Designing a minibinder for an Anaeromicrobium TerD domain-containing protein

Starting binder: MKEILKAFRNKRKQVRFTKKFVKMELKKTGYNDPKLQKIYDELSKLEKALTEIVDELFEEEEK

Target, a TerD domain-containing protein from Anaeromicrobium, possibly just one domain of it: MEITLQNNLIRGQKIVIGKIDRDNPLKIEIVHDILGGNMDLDFYVFPVKDNILEEKNMVYFNKPSSEDKNIILREDYNKNKSVKSLFVNLKDLDKDYDKIILALSYYKEVLDINELDLKVEAIERILKSNVFSIEEKLNLENETFVIGEIYKYKDQWKFNTVTYETKEFVVEAVRNLNNIKIM

In silico complex, binder last:
């Protein structure tokens, strides 16, 4: 019997998600503890074309669904845990975007504990197969964690593992890392 | 009560997001825009009020 170990991606690692002309519906799930009522942690999705982001196309808590419904964000939580689920239909996004940037923005006001364990798992929803996993320990003195980028390369969608934590606001961090113009 | 907590958490997130955007615009001016600074300060007061509401509702939810 062969024991299969889950391979967490590391910074700089790139993987193939699937061919652009194939159906590749993804569920990207983020699970973390809730450390108190004054903590916020929010999933931000930045669909980009030619390094241009239109603000109306962002997906986050204030606009949890893209206009075409191909990017949908859901959150469920109780007193102890939050589960954020992002649903992405990559096949239908091909005509509009060449990159989708995934990031978290977090805020805490006063906490004794400044570390947060984070688990990110991406699953292809037809075959229910694991596409990637990321485990990180966040420092809540920072404000932003850029998870990675889903991008086109030749005839494929790929994922680039960024795992970059910074004190910059999430919009600034995404702009600066990718030299993206926001309109 | 859970839905009320969700509503106020979302309102606070909106205020926090707006504050960050205003701060980003302030940074572009070298922090030399008194109007934007005043707006930021008023948003900070609103955030504090919403935080007090969320704290109360969160403690009830834990019971």
């Amino acid at each position: 019997m062969e024991i299969t170990l889950q391979n967490n991606l590391i910074r700089g690692q790139k993987i193939v998600i699937g061919k652009i002309d194939r159906d590749n519906p993804l569920k990207i799930e983020i699970v973390h503890d809730i450390l108190g009522g004054n903590m916020d942690l929010d999933f931000y999705v930045f669909p980009v074309k030619d390094n241009i982001l239109e603000e109306k196309n962002m997906v986050y808590f204030n606009k949890p669904s893209s206009e075409d419904k191909n990017i949908i964000l859901r959150e469920d939580y109780n007193k102890n845990k939050s589960v954020k689920s992002l649903f992405v239909n990559l096949k239908d996004l091909d005509k509009d975007y060449d990159k989708i940037i995934l990031a978290l923005s977090y805020y805490k006001e006063v906490l004794d504990i400044n570390e947060l364990d984070l688990k990110v798992e991406a699953i292809e929803r037809i075959l229910k197969s694991n596409v990637f996993s990321i485990e990180e320990k966040l420092n809540l003195e920072n404000e932003t964690f850029v998870i990675g980028e889903i991008y086109k390369y030749k005839d494929q969608w790929k994922f680039n593992t960024v795992t970059y934590e910074t004190k910059e606001f999430v919009v600034e961090a995404v702009r600066n890392l990718n030299n993206i113009k926001i309109m | 009560m859970k839905e009320i907590l969700k509503a106020f958490r979302n309102k606070r997130k909106q205020v926090r997001f707006t504050k960050k955007f205003v701060k980003m615009e302030l940074k572009k001016t070298g922090y030399n825009d008194p109007k934007l600074q005043k707006i930021y300060d008023e948003l900070s007061k609103l955030e504090k009020a919403l935080t007090e509401i969320v704290d109360e509702l969160f403690e009830e939810e834990e019971k």

The 63-residue binder lays its first helix across the target. Its R12, K13, R16 and K20 face acidic side chains, F17 sits among aromatic rings, and the second helix brushes a loop at target G37. All structures and binding outcomes here come from computation, not measurement. Changes always refer to binder residues, and each variant is compared with the parent, the best design so far.

1. Binder K13 forms salt bridges with target D42 and E75, R16 pairs with target D40, and the backbone of E62 hydrogen-bonds to target K79. Do K13F, R16Y and E62I together make the modelled association less stable? Prediction: yes, far less stable. No reliable pose emerges. Removing two positive charges from an acidic patch is a likely cause, though the changes cannot be separated.

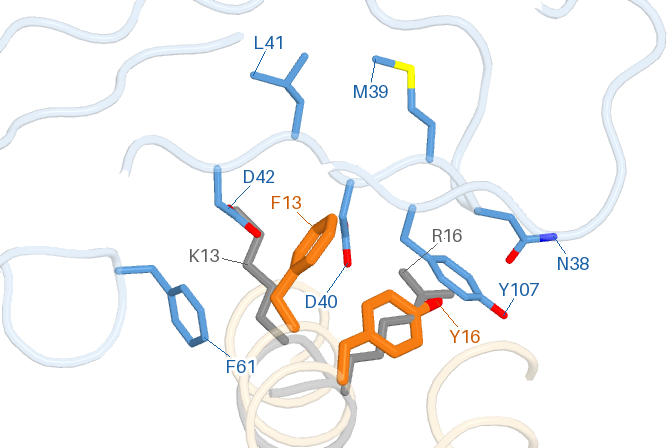
K13F and R16Y overlaid on the parent's pose near target D40, D42, F61 and Y107, with old side chains gray, new ones orange and target residues blue. The close-ups each come from a single predicted structure, whose polar contacts are dashed; some don't hold up in repeat predictions, and the text doesn't count them.

2. Binder K6 only grazes target Y77. Would you label K6Y a predicted gain, a loss or neutral? Prediction: neutral. The new ring rests against target Y77 while binder R9 stops doing so, perhaps trading one contact for another.

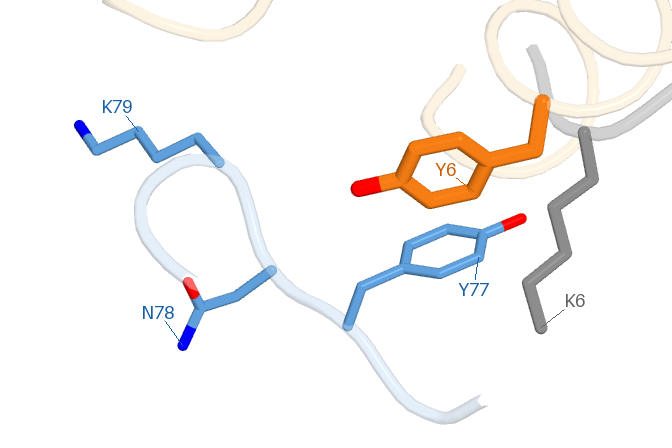
K6Y beside target Y77, N78 and K79.

3. Binder K6 and E47 skim target Y77 and Y107 respectively, and F58 lies against target I34, G36 and G37. Should we expect K6L, E47W and F58Q to leave binding intact, or change it? Prediction: leave it intact. L6 remains marginal, W47 meets target Y107 and E109, and Q58 lets go of the target. Gains and losses may cancel, or neither may matter much.

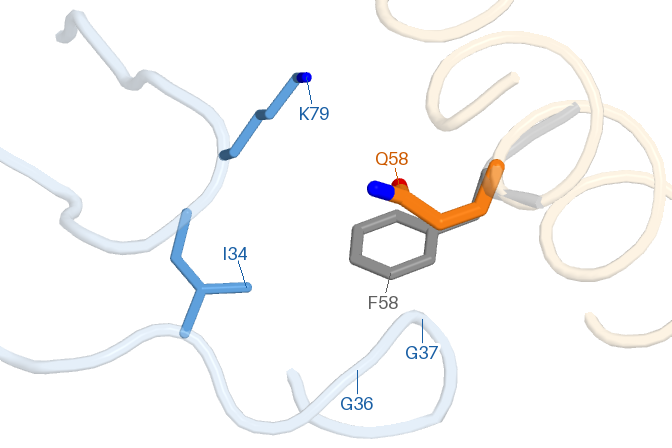
F58Q near target I34, G36 and G37.

4. Binder R9 leans on target Y77 and hydrogen-bonds to it. Is R9V predicted to bind less or more avidly than the parent? Prediction: about equally. Valine keeps the packing without the hydrogen bond, suggesting that this bond is dispensable.

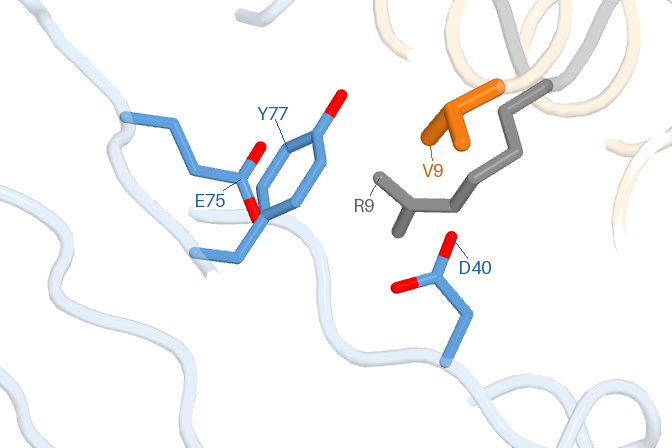
R9V near target D40, E75 and Y77.

5. Binder R16 pairs with target D40 and rests on target Y107, which E47 just reaches, while the E62 backbone bonds to target K79. Suppose R16A, E47D and E62L were present: would you expect a poorer binder? Prediction: yes, a poorer one. A16 still touches target Y107 and D47 hydrogen-bonds to it, but L62 has no lasting contact. Both binder R12 and position 16 lose their salt bridges to target D40, which K13 picks up. That net loss may be responsible, though no change is tested alone.

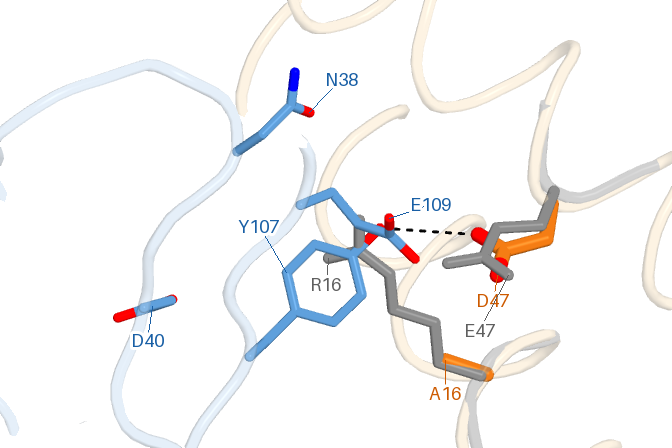
R16A and E47D near target D40, Y107 and E109.

6. Binder K20 lies along target F169 and forms a salt bridge with target E143. Does K20F improve predicted binding, or is it a liability? Prediction: it is a liability. The binder finds no dependable placement. Lysine offers both a greasy stem and a charged tip, and a ring probably cannot do both jobs.

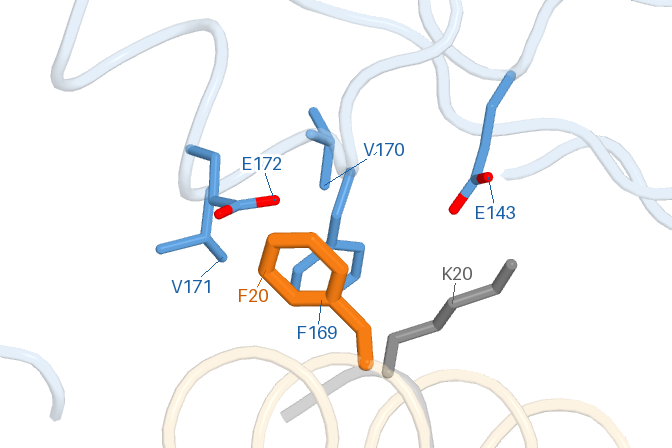
K20F overlaid on the parent's pose near target E143 and F169.

7. Binder K13 fits against target D40, D42 and F61, pairing its charge with target D42 and E75. Does K13Y make the modelled association less stable? Prediction: yes, by a large margin. The pose becomes uncertain, plausibly because a bulky neutral ring leaves those acids without their partner.

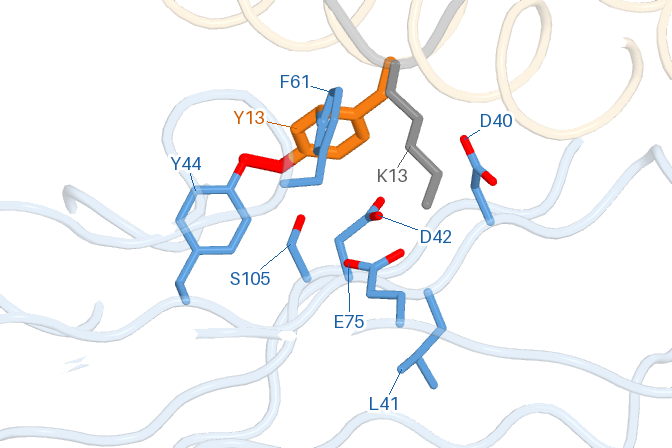
K13Y among target D40, D42, F61 and E75.

8. Binder K6 makes only glancing contact with target Y77. Is K6R a predicted gain, a loss or neutral? Prediction: neutral. Arginine just reaches target E75, D76 and Y77. Together with the tyrosine and leucine variants, this suggests a tolerant position at the rim.

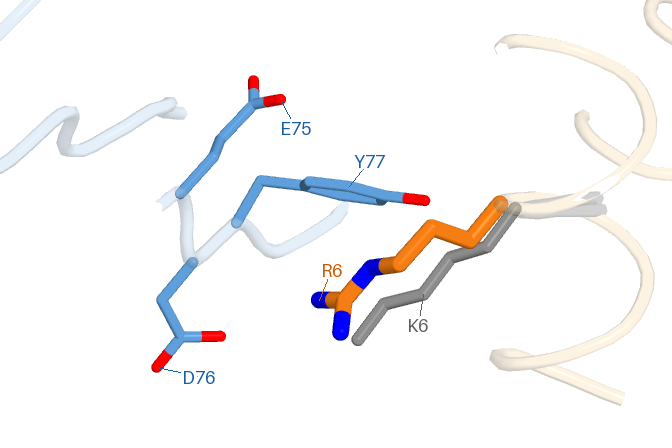
K6R near target E75, D76 and Y77.

9. Binder R9 bonds to target Y77, K13 to target D42 and E75, and K20 to target E143. Should we expect R9K, K13Q and K20E to preserve binding, or change it? Prediction: change it, much for the worse. No convincing pose remains. Neutralizing one lysine and reversing the charge of another probably clashes with the acidic surface, although the blame cannot be divided.

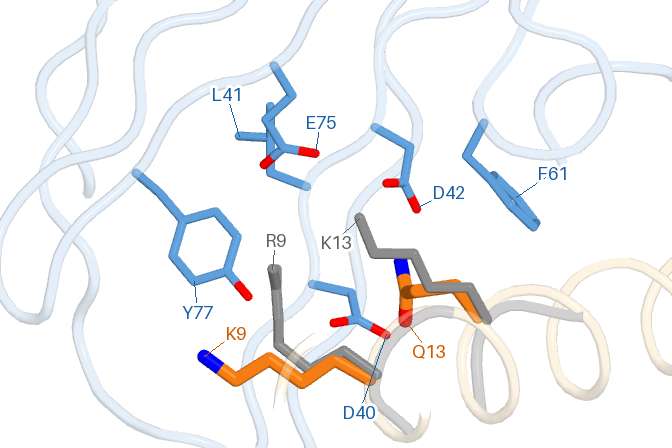
K13Q and R9K overlaid on the parent's pose near target D40, D42, E75 and Y77.

10. Binder K13 stretches past target F61 to the acids D42 and E75. Is K13T predicted to bind less or more avidly than the parent? Prediction: less avidly. The binder's placement is again doubtful. Since small threonine and large tyrosine both do harm, the missing charge is a likelier explanation than bulk alone.

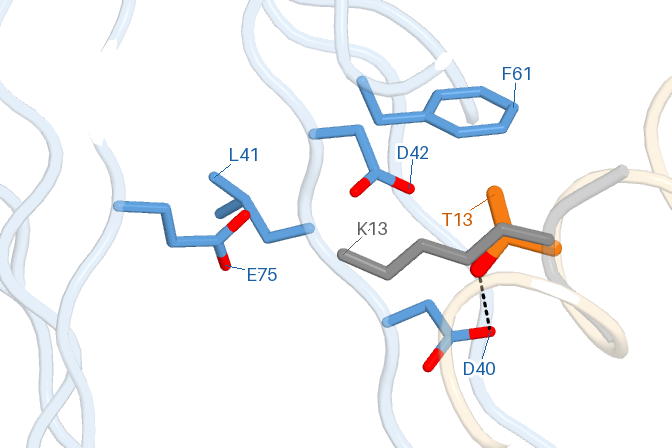
K13T near target D40, D42, F61 and E75.

11. Binder E47 scarcely meets target Y107. Suppose E47M were present: would you expect a poorer binder? Prediction: no, a better one. M47 and binder R12 now both rest on target Y107, while binder R16 swaps target D40 for hydrogen bonds to target S105 and the Y106 backbone. A flexible nonpolar chain may suit the ring, although tryptophan also packed there without a net gain in variant 3, alongside other changes. The E47M variant becomes the parent.

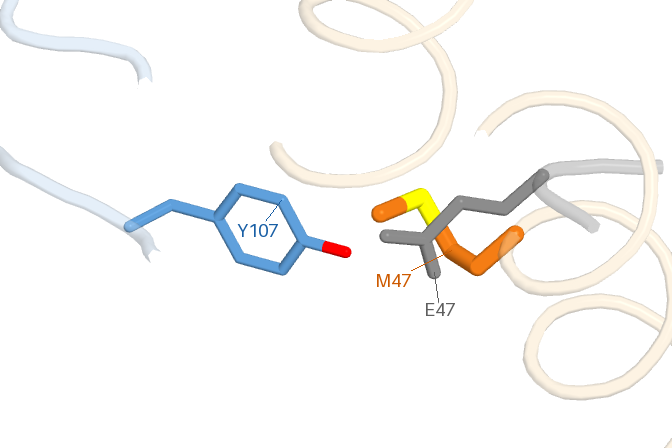
E47M beside target Y107.

12. In this parent, binder K13 pairs with target D42 and E75, Q14 hydrogen-bonds to target N62, and T51 contacts target Y107 and E109. Do K13Y, Q14W and T51F improve predicted binding, or are they a liability? Prediction: they are a severe liability. There is no trustworthy pose. K13Y was very damaging by itself, so we learn little about the other two.

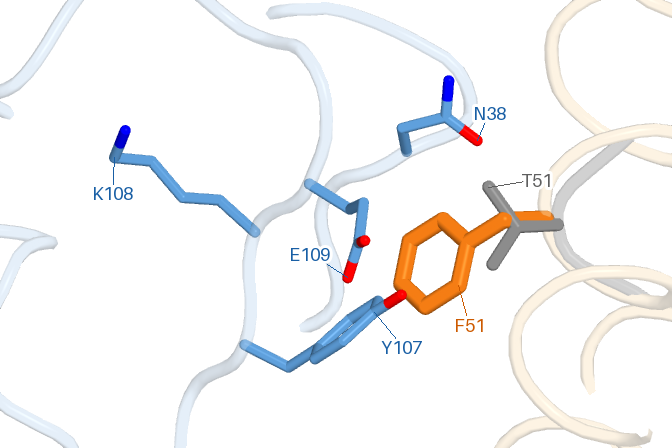
T51F overlaid on the parent's pose near target Y107, K108 and E109.

13. Binder N10 has no consistent contact with the target. Does N10F make the modelled association less stable? Prediction: no, it becomes more stable. F10 settles against target F61 and the pose shifts, bringing binder R16 to target D40 and E109, and binder F17 to target M58. Covering an aromatic ring with another probably helps, though the shift may contribute too. N10F is carried forward.

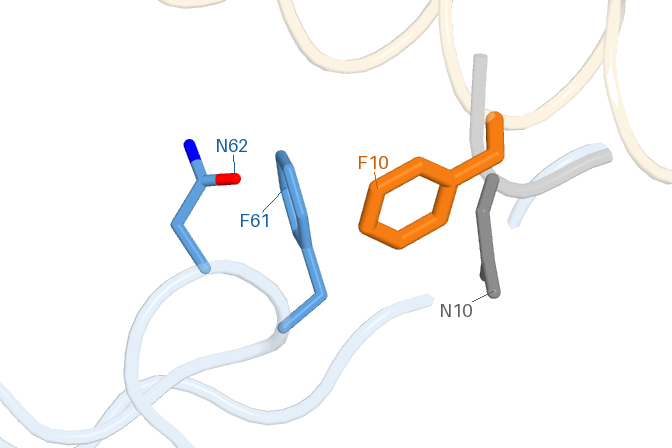
N10F beside target F61 and N62.

14. Binder R9 now bonds to target D40 and the M39 backbone, F21 rests on target E55 and F169, and K28 grazes target R175. Do R9K, F21W and K28D add up to a predicted gain, a loss or neither? Prediction: a gain. K9 only brushes target G37, but W21 extends its reach to target M58, V171 and I182, and D28 forms a salt bridge with target R175. Fuller hydrophobic packing and an attraction replacing like charges are both plausible reasons, but neither is isolated. All three changes join the parent.

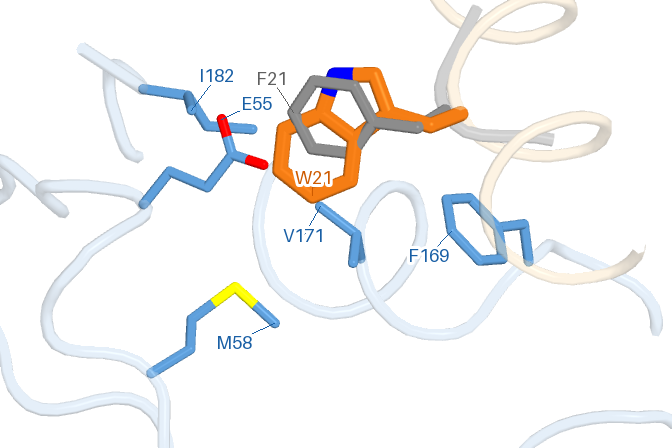
F21W among target E55, M58, F169, V171 and I182.

15. Binder L5, D33 and T51 have no persistent target contacts in this parent. Should we expect L5Y, D33N and T51D to leave binding intact, or change it? Prediction: leave it intact. The replacements also stay clear of the target, which probably explains the indifference.

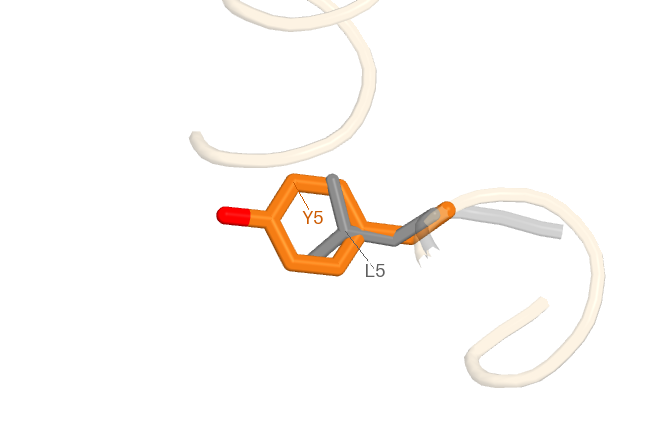
L5Y, with no target residue close enough to draw.

16. Binder M24 nestles against target F169, V171, E172 and R175. Is M24N predicted to bind less or more avidly than the parent? Prediction: less avidly. Of those four, N24 retains only target E172. Asparagine is likely too short and polar to cover the hydrophobic patch.

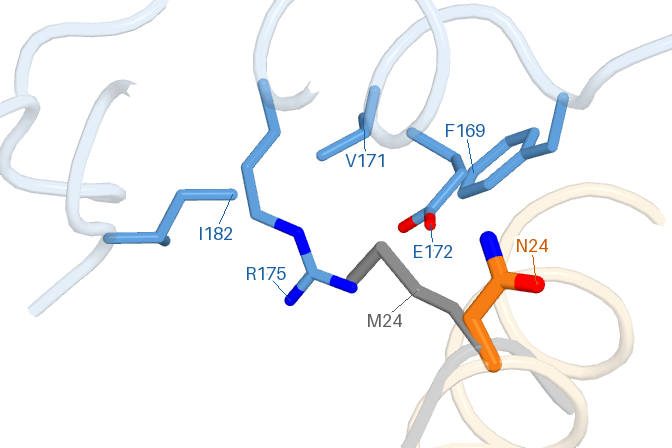
M24N near target F169, V171, E172 and R175.

17. Binder T51 does not regularly touch the target. Suppose T51D alone were present: would you expect a poorer binder? Prediction: no, about as good as before. D51 sits near the like charge of target E109 at no evident cost, perhaps because water screens charges at the interface's edge.

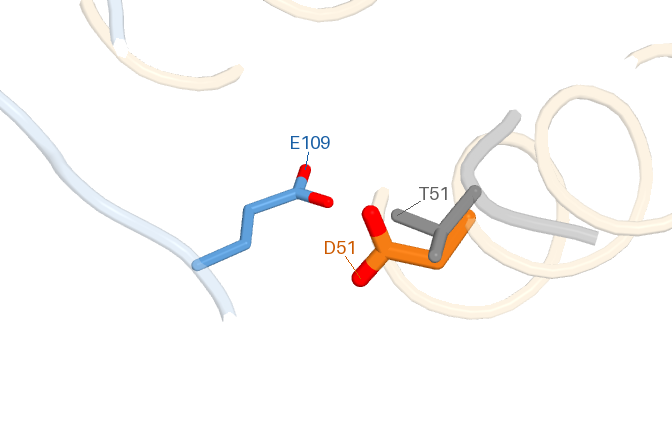
T51D near target E109.

The best design overall is variant 14, which carries R9K, N10F, F21W, K28D and E47M. Its modelled interface is confident, and it is predicted to bind far better than the starting design.

Final binder: MKEILKAFKFKRKQVRFTKKWVKMELKDTGYNDPKLQKIYDELSKLMKALTEIVDELFEEEEK

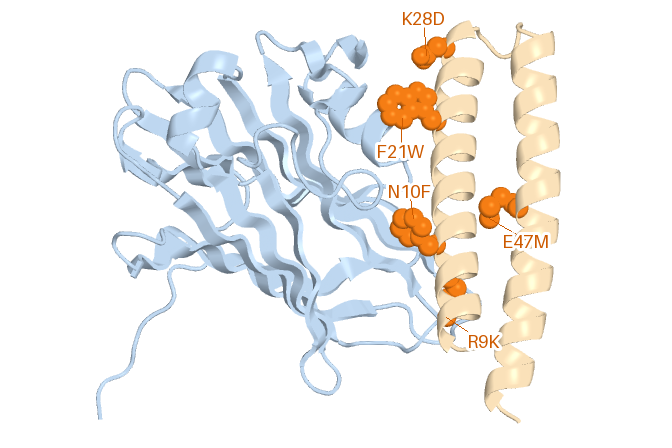
The final complex, with the target pale blue, the binder pale orange and side chains that differ from the start as orange spheres.

The predictions favor a first helix that offers positive charges to the target's acids. Binder K13, paired with target D42, and K20, paired with target E143, have the clearest support. Binder R16 and R12 meet target D40 and E109, though their importance is not tested singly. Farther along, binder K27 and D28 complement target E172 and R175.

They also favor generous nonpolar side chains: binder F10 on target F61, F17 among target Y44, Y60, F61 and F169, and W21 and M24 over target F169 and V171. Methionine at binder position 47 helps when introduced, although it has no steady contact in the final pose. Binder positions 5, 6, 9, 33 and 51 appear tolerant. The predictions argue against removing the charge at binder position 13, placing a ring at 20, or putting a short polar residue at 24.